# Side-chain substitutions in a nanobody directed at a bacterial ribonuclease

The starting design is a nanobody (VHH) of 119 residues, modelled against a helix and neighbouring loops of a bacterial ribonuclease.

Target sequence: MPAHRRAERSGRKAALSSLPPEAQRTLLLIKQGGPFPYPRKDGSTFGNYEKRLPYQPRGHYREYTVPTPGSRDRGARRIIAGSPPETSGEYYYTDNHYRSFRRIRE

Starting design: DVQLVESGGGLVQAGGSLRLSCAASGFTFSNYVMYWGRQAPGKGREWVSGISAAGNLIAYASSVKGRFTISRDNAKNTLYLQMNNLKPEDTALYYCARMDYQNPGGQYWGQGTQVTVSS

Folding the sequences together gives this model.
Amino acid sequence: MPAHRRAERSGRKAALSSLPPEAQRTLLLIKQGGPFPYPRKDGSTFGNYEKRLPYQPRGHYREYTVPTPGSRDRGARRIIAGSPPETSGEYYYTDNHYRSFRRIRE
Amino acid sequence: DVQLVESGGGLVQAGGSLRLSCAASGFTFSNYVMYWGRQAPGKGREWVSGISAAGNLIAYASSVKGRFTISRDNAKNTLYLQMNNLKPEDTALYYCARMDYQNPGGQYWGQGTQVTVSS
């Protein structure tokens, strides 16, 4: 049985303006092609093994860190970009380490 | 060391215009994405706009899109924000910023320039 934490179906998209400033900055870096603050991790393949995003071939989804102010590690916030990351317009935001996503509405 | 100095703020009536400038020094300005943010009294900081290093990619907060224009002059190490059709809710301290790659999640910013829009 799925436990609905529902903020709900109406929450499957998020306006870019409603996201933290760090997410807005990260999206601009994605579109520019970097440089990224975590270069060993940012831009790497996101496997979508839990199938929370629509099915796509391996390599389609790339993950990027959305830095958390004051954190010593990368935190739980990410943007996942569909390919090509710079121009696709396909971006998803998570603030809970890939447990749920909202499509970013620019 | 990174220095960012904003100017061009002031008091303006609703519907008016202002142009903000941000003079940058202490780093190679043309290599960095630059941002404008603002902070209204009693509120948190709000993203306003960003511009890529080359100036060819631009983003705006929805609240200012169509009214504000970000630009940069890399030869002068200066970032600009043209603000048209100003509204009382635009009243804030405006600051320019650059990412702090040594402490991601942080940023360098200036002291800001005050914009006050009267109705």
């Amino acid at each position: 049985m799925p436990a609905h934490r529902r903020a709900e179906r109406s929450g499957r998209k998020a306006a870019l303006s409603s996201l933290p400033p760090e997410a807005q900055r990260t999206l601009l870096l994605i579109k520019q092609g970097g440089p990224f603050p975590y270069p060993r991790k940012d831009g790497s393949t996101f496997g979508n093994y839990e199938k929370r995003l629509p099915y796509q071939p391996r390599g389609h989804y790339r993950e990027y860190t959305v830095p958390t102010p004051g954190s010593r590690d990368r935190g739980a916030r990410r943007i996942i970009a569909g390919s090509p990351p710079e121009t696709s317009g396909e971006y998803y935001y998570t603030d809970n380490h890939y447990r749920s996503f909202r499509r970013i509405r620019e | 060391d990174v220095q960012l100095v904003e100017s061009g703020g002031g008091l303006v009536q609703a519907g008016g215009s202002l142009r903000l400038s941000c003079a940058a020094s202490g780093f190679t300005f043309s290599n960095y994405v630059m941002y404008w943010g603002r902070q209204a009294p009693g509120k948190g900081r709000e993203w306003v706009s960003g511009i890529s290093a080359a100036g060819n990619l631009i983003a705006y907060a929805s609240s200012v899109k169509g009214r504000f224009t970000i630009s940069r002059d890399n030869a002068k190490n200066t970032l600009y924000l043209q603000m048209n059709n100003l509204k009382p809710e635009d009243t804030a301290l405006y600051y320019c910023a650059r990412m702090d790659y040594q402490n991601p999640g942080g940023q360098y910013w200036g002291q800001g320039t005050q914009v006050t829009v009267s109705s």

Numbering is sequential along each chain and follows no antibody scheme. All structures and binding effects described here are computed estimates that only experiment could confirm.

On the target helix, the binder's Val33 (CDR1) lies against Leu28, Leu29 and Gln32, while its framework Trp47 covers Pro21, Gln24 and Arg25 and hydrogen-bonds to Gln24. Target Arg25 also meets the binder's Tyr35 (CDR1) and forms a hydrogen bond with its Gln107 (CDR3). From CDR2, Ser52 touches target Gln32, the Ala53 backbone hydrogen-bonds to that glutamine, and Leu57 rests on target Lys31 and Gln32.

CDR3 reaches across to the target loops. Its Met99 spans target Leu29 and Pro37, and its Pro104 sits against target Pro37, Tyr38 and Pro67. Binder Tyr101 lies along target Pro35, Phe36 and Pro37, with a hydrogen bond to the Pro35 backbone.

## 1. Y35D and I51M

Introduced into this binder, Y35D and I51M are a predicted improvement for binding. Where Tyr35 lay against target Arg25, Asp35 forms a salt bridge with it, and binder Met99 now reaches the same arginine. Position 51 in CDR2 only grazes target Leu28, before and after. Charge pairing is the likelier explanation, although this step does not separate the substitutions. Both enter the running best.

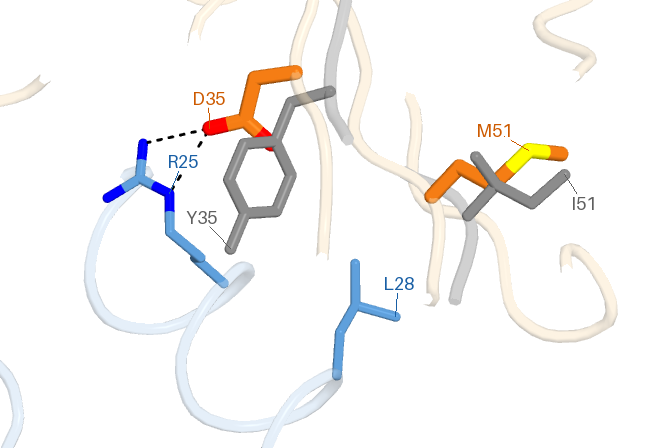
Y35D and I51M beside target Arg25 and Leu28, with old side chains in gray, new ones in orange and target residues in blue. The close-ups each come from a single predicted structure, whose polar contacts are dashed; only those that persist from model to model count as bonds in the text.

## 2. S52N, L57N and Y101F

For S52N, L57N and Y101F, the computed effect on binding is strongly unfavorable. The variant has no reliable placement, so any explanation rests on the earlier contacts. Phe101 lacks the hydroxyl that can bond to the backbone of target Pro35, and Asn57 offers target Lys31 less nonpolar surface than leucine. Binder Ser52 was only marginally in contact.

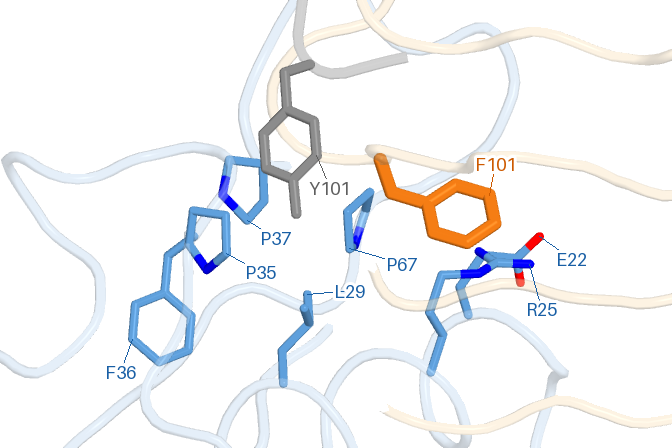
Y101F laid onto the earlier design's pose, near target Pro35, Phe36 and Pro37.

## 3. D35T and L57Y

Introduced together, D35T and L57Y give a predicted affinity that is severely compromised. Threonine cannot keep the salt bridge to target Arg25, and tyrosine puts a bulky ring where leucine met target Lys31. Either could be responsible, as no dependable bound structure emerges.

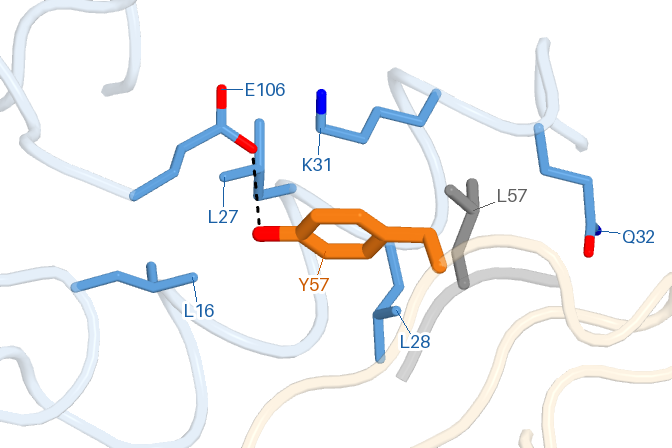
L57Y near target Leu28, Lys31 and Gln32.

## 4. G105L and Q107I

With G105L and Q107I present, the binder's hold is expected to loosen greatly. In the running best, Gly105 brushes target Pro67, Thr68 and Pro69, and Gln107 brushes target Arg25. The new contacts are uncertain, but leucine may crowd the target loop or disfavor a CDR3 conformation open to glycine. The branched Ile107 may also contribute.

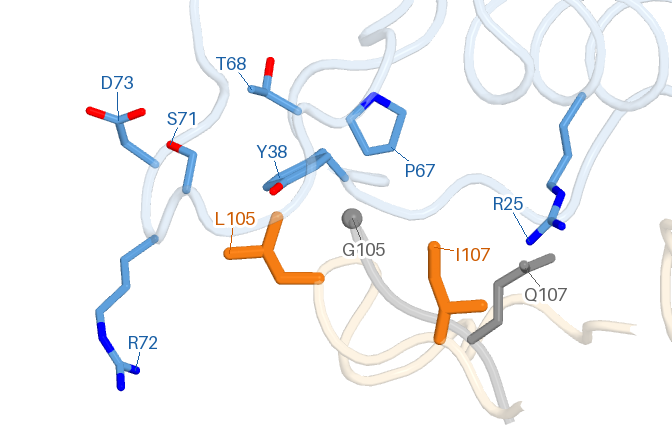
G105L and Q107I with target Arg25, Tyr38, Pro67 and Thr68.

## 5. M51I, L57I and Y101P

M51I, L57I and Y101P are a large setback for modelled binding. The two CDR2 substitutions preserve hydrophobic character near target Leu28 and Lys31. Pro101, however, removes the ring that covered target Pro35 to Pro37 and constrains the CDR3 backbone. It is the most plausible cause, though the complex is too uncertain to confirm this.

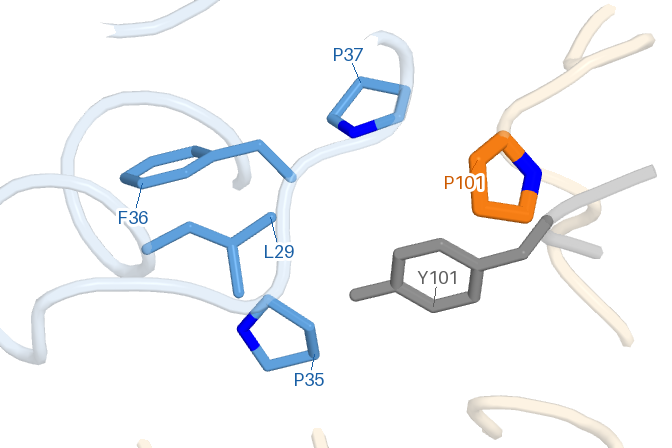
Y101P beside target Leu29, Pro35, Phe36 and Pro37.

## 6. D35Y, M99E and Y101L

The predicted effect of D35Y, M99E and Y101L is unfavorable for binding. The salt bridge to target Arg25 passes from binder position 35 to Glu99, which keeps methionine's contact with target Leu29 but loses Pro37. Leu101 reaches only target Pro35 and makes no hydrogen bond. Elsewhere, binder Val33 gains target Gln32 and binder Trp47 gains target Arg25, while binder Pro104 loses target Pro67. Thinner coverage of the loops may outweigh the gains on the helix.

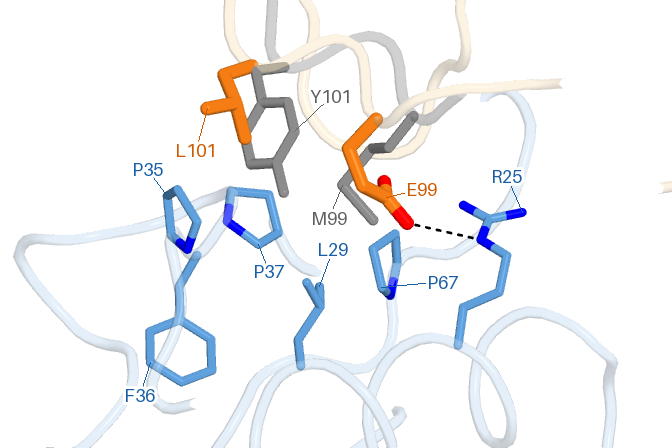
Y101L and M99E with target Arg25, Leu29, Pro35 and Pro37.

## 7. Y32M, S52D and Y101F

Y32M, S52D and Y101F leave the computed affinity greatly reduced, with no well-defined binding mode. Binder Tyr32 has no steady target contact but could support the shape of CDR1. Asp52 brings a charge near the nonpolar target Leu28, and Phe101 again lacks the tyrosine hydroxyl. These possible costs cannot be separated.

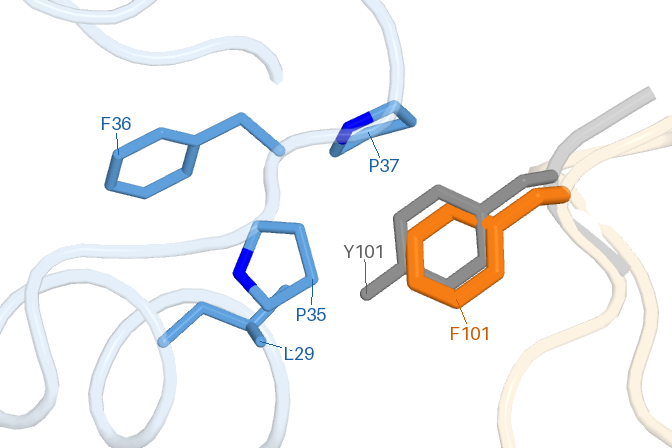
Y101F near target Leu29, Pro35, Phe36 and Pro37.

## 8. D35Y and Y101L

When D35Y and Y101L are present, the modelled hold on the target loosens sharply, and the binder cannot be placed reliably. This variant differs from the less damaging one in step 6 only by lacking M99E. The comparison suggests that Glu99 partly compensates for the loss of Asp35 by giving target Arg25 another acidic partner.

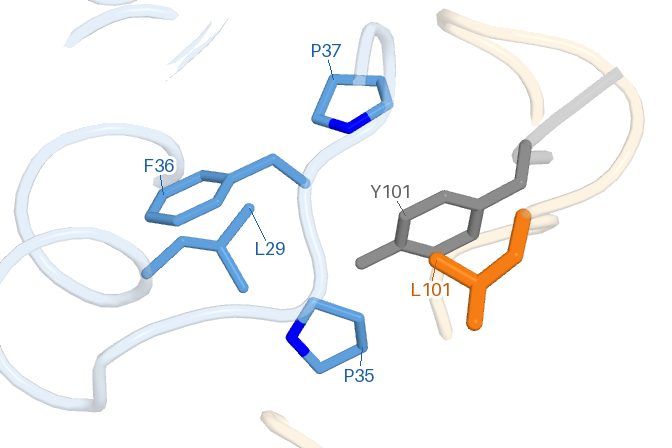
Y101L alongside target Pro35, Phe36 and Pro37.

## 9. D35Y

On its own, D35Y is a major predicted setback for binding. Tyr35 lies against target Arg25 and Leu28, and binder Gln107 recovers its hydrogen bond to the arginine, but the salt bridge is gone. In this background the neutral contacts apparently cannot replace the charge pair, which supports attributing the gain in step 1 to Asp35.

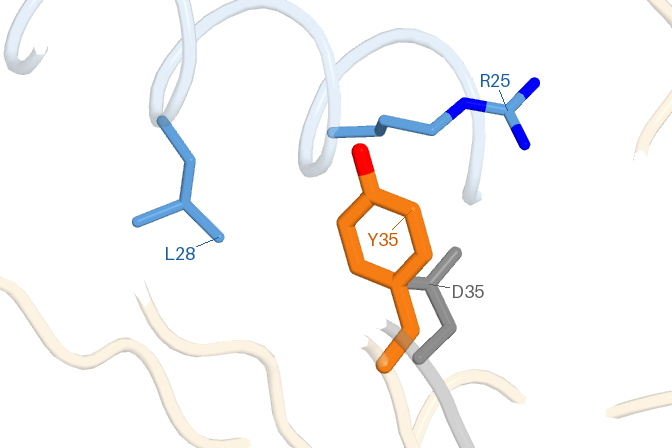
D35Y beside target Arg25 and Leu28.

## 10. M99D, P104F and G105L

For M99D, P104F and G105L, the modelled effect on binding is highly unfavorable. Aspartate is shorter and more polar than the methionine that touched target Arg25, Leu29 and Pro37. The other substitutions replace a proline–glycine pair with bulky residues facing the target loops. CDR3 may lose its shape, although no trustworthy structure is available to show it.

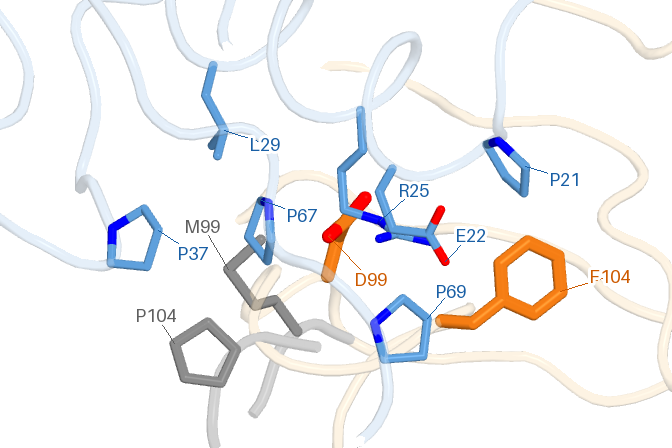
P104F and M99D laid onto the earlier design's pose, with target Arg25, Leu29, Pro37 and Pro67.

## 11. G50T and M99E

Introduced into the binder, G50T and M99E give a much lower predicted affinity, and the bound arrangement is unresolved. Binder Gly50 in CDR2 just reaches target Leu28, so there may be little room for a side chain. Since Glu99 can pair with target Arg25, as in step 6, suspicion falls more on Thr50. Repulsion between the binder's Glu99 and Asp35 is also possible.

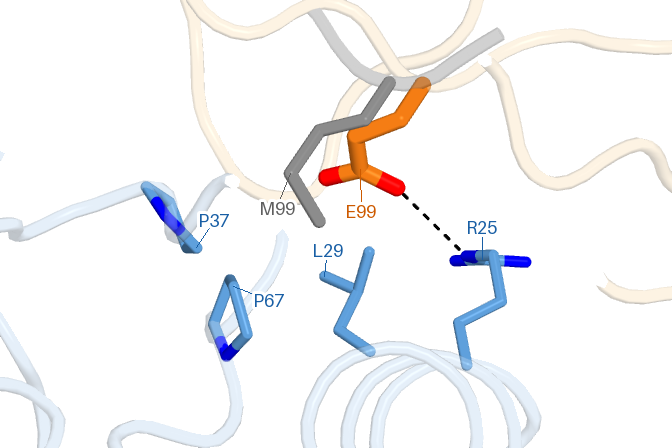
M99E near target Arg25, Leu29, Pro37 and Pro67.

## 12. V33R and G50F

With V33R and G50F in place, the binder's grip is predicted to weaken drastically. Arginine puts a long, charged side chain where valine met target Leu28 and Leu29, on a helix that already carries positive charge. Phenylalanine adds a ring near the same Leu28. No clear pose results, so crowding and repulsion remain inferences.

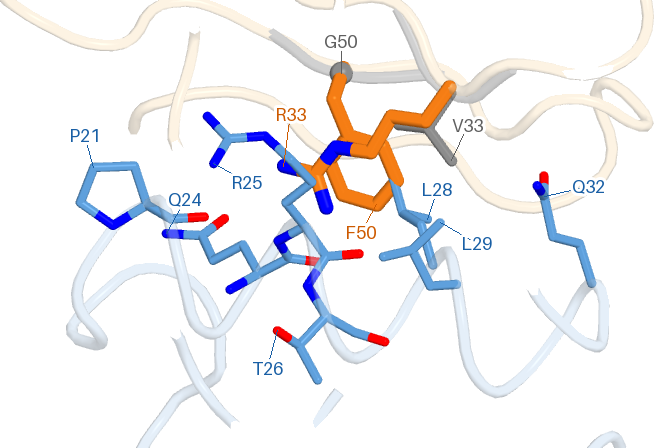
V33R and G50F laid onto the earlier design's pose, facing target Arg25, Leu28, Leu29 and Gln32.

## 13. L57T, Y101L and Q107I

Together, L57T, Y101L and Q107I are a severe setback for computed binding. The new contacts cannot be assigned, but step 6 shows Leu101 covering less of the target loop than tyrosine. Thr57 may also offer less surface to target Lys31, and Ile107 removes a polar group near target Arg25.

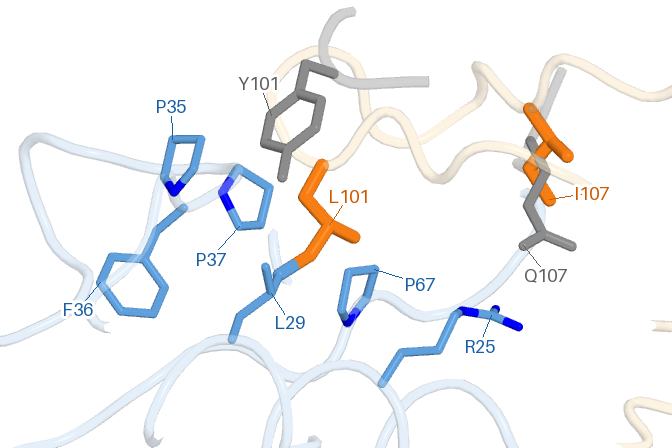
Y101L and Q107I with target Arg25, Pro35, Phe36 and Pro37.

## 14. L57H and Y101D

The expected effect of L57H and Y101D on binding is strongly unfavorable, and the binder finds no settled position. Asp101 presents a small, charged group to the largely nonpolar target Pro35, Phe36 and Pro37, probably a poor exchange for an aromatic ring. His57 may also suit target Lys31 less well than leucine.

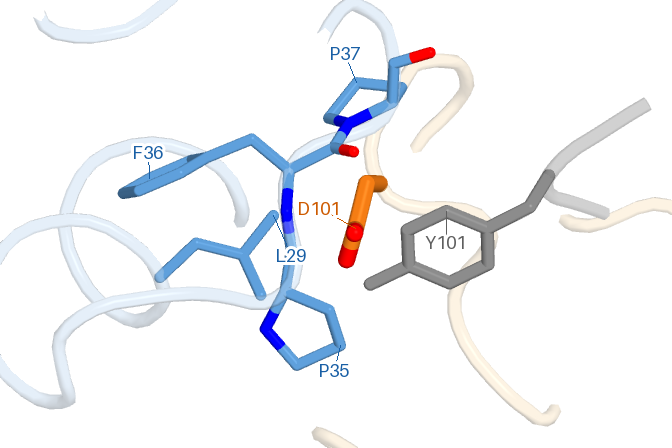
Y101D laid onto the earlier design's pose, beside target Pro35, Phe36 and Pro37.

## 15. P104K

P104K alone gives a modelled affinity that is heavily compromised. Lys104 still touches target Pro37 and Tyr38 but loses Pro67. This modest change in contacts hardly explains so large an effect. Proline may also hold CDR3 in a suitable shape, which a flexible lysine would do less well.

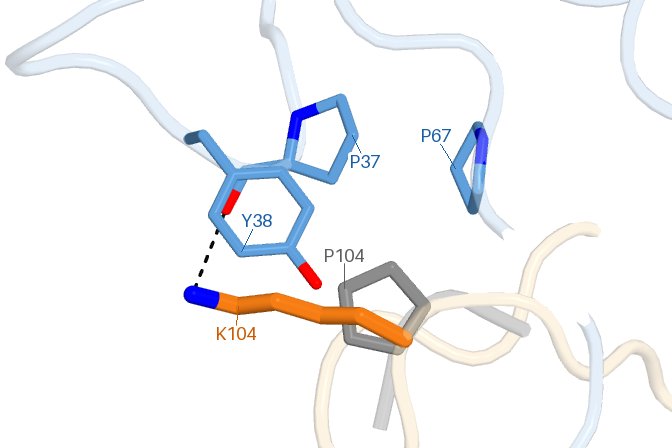
P104K with target Pro37, Tyr38 and Pro67.

## 16. D35Y, L57I and Q107L

Provided D35Y, L57I and Q107L are all present, the binder's hold is predicted to tighten. Tyr35 gives up the salt bridge but lies against target Arg25, as does Leu107, where glutamine only brushed it. Ile57 keeps target Lys31 and adds Leu28. Binder Ala59 also gains that leucine, binder Trp47 hydrogen-bonds to target Gln24, and binder Met99 leaves the arginine.

Because D35Y alone is very costly in step 9, the gain appears to depend on Ile57, Leu107 or both, probably through broader nonpolar packing. All three substitutions join Met51 in the running best.

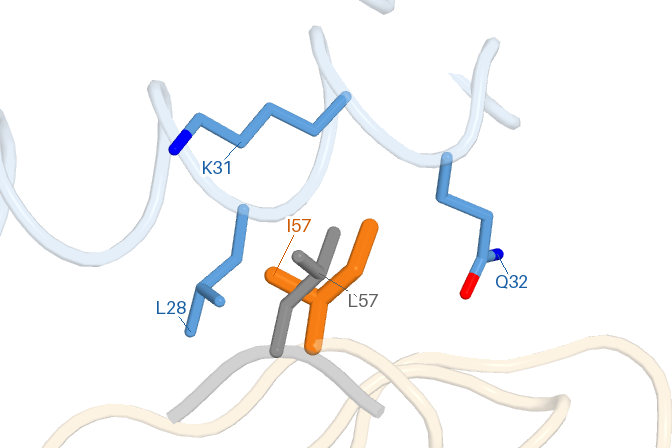
L57I beside target Leu28, Lys31 and Gln32.

## 17. A53N and G105W

Introduced into this binder, A53N and G105W are a large predicted setback for binding, leaving no credible pose. Ala53 bonds to target Gln32 through its backbone, and a larger side chain could disturb that approach. Trp105 places a large ring where glycine skimmed target Pro67 to Pro69. Crowding there would agree with steps 4 and 10, though none of these isolates position 105.

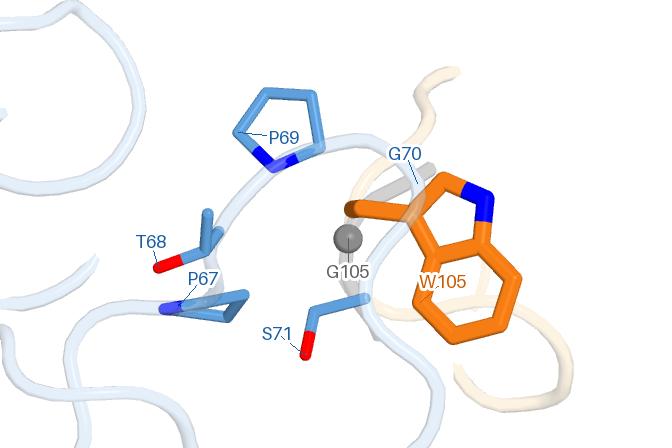
G105W beside the target loop from Pro67 to Ser71.

## 18. M99E

For M99E alone, the computed effect on binding is favorable. Met99 touched target Leu29 and Pro37, whereas Glu99 keeps the leucine and forms a salt bridge with target Arg25. The backbone of binder Gly105 gains a hydrogen bond to the same arginine. These gains appear to outweigh the loss of binder Trp47's hydrogen bond to target Gln24 and of binder Pro104's contact with target Pro67.

Unlike in step 11, the binder has Gly50 and Tyr35, and Glu99 is the arginine's only acidic partner, which may account for the different result. M99E enters the running best.

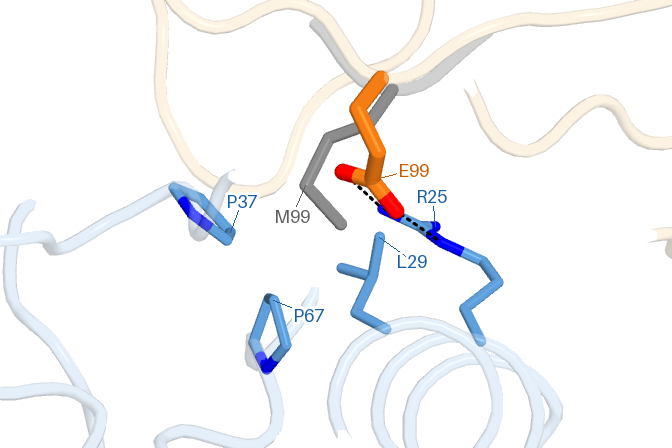
M99E with target Arg25, Leu29, Pro37 and Pro67.

## 19. V33I

Introduced into the binder, V33I gives a predicted affinity that is greatly diminished. Ile33 touches target Leu28, Leu29 and Gln32 just as valine does, but its neighbours suffer. Binder Asn31 loses its backbone hydrogen bond to target Gln32, Glu99 loses target Leu29, and Tyr101 loses target Phe36. One extra carbon seems enough to push a closely fitted region apart, and Val33 is retained.

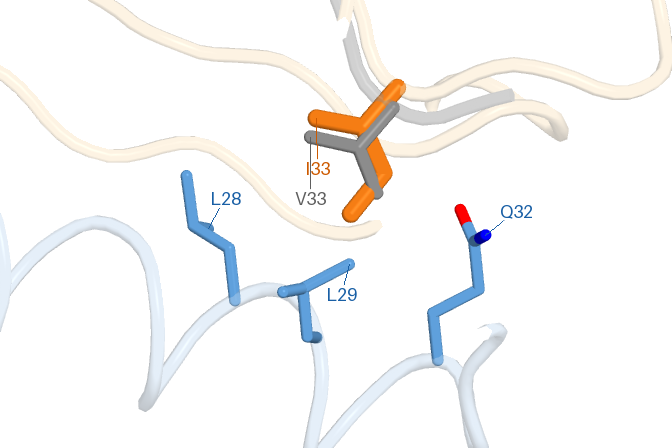
V33I against target Leu28, Leu29 and Gln32.

## What the target asks of a binder

The overall best design is that of step 18, whose predicted binding is far better than that of the start and whose interface is modelled with confidence. It carries I51M, L57I, M99E and Q107L, with position 35 returned to tyrosine.

Final design: DVQLVESGGGLVQAGGSLRLSCAASGFTFSNYVMYWGRQAPGKGREWVSGMSAAGNIIAYASSVKGRFTISRDNAKNTLYLQMNNLKPEDTALYYCAREDYQNPGGLYWGQGTQVTVSS

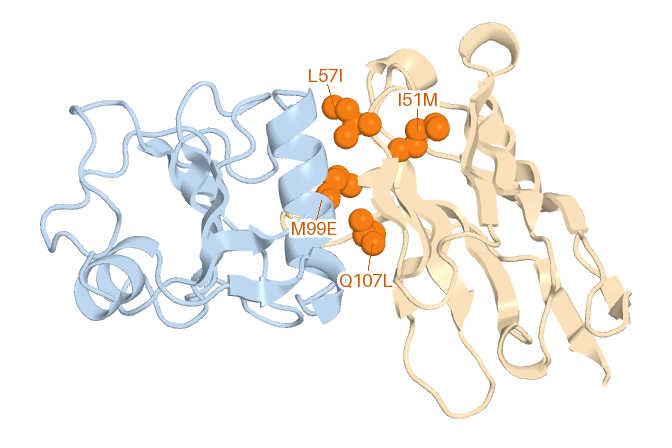
The whole final complex, with the target in pale blue, the binder in pale orange and the side chains that differ from the start as orange spheres.

At target Arg25, the predictions favor an acidic partner with close packing around it. Binder Asp35 can supply the charge, but the best arrangement uses Glu99, with Tyr35, Trp47 and Leu107 against the arginine and the Gly105 backbone bonded to it. No variant supports placing acids at both 35 and 99.

Along the rest of the helix, they favor closely fitted nonpolar side chains: valine at binder position 33 over target Leu28 and Leu29, and isoleucine or leucine at 57 beside target Lys31. The backbones of binder Asn31 and Ala53 provide hydrogen bonds to target Gln32. On the target loops, the favored binder residues are Tyr101, offering both a ring and a hydroxyl, and the rigid Pro104. Binder Met51 has no demonstrated benefit of its own.

The predictions argue most directly against enlarging binder Val33, replacing Pro104 with lysine, and removing the salt bridge without compensation. They also disfavor replacing binder Tyr101 or adding side chains at Gly50 and Gly105, although that evidence comes only from combined substitutions.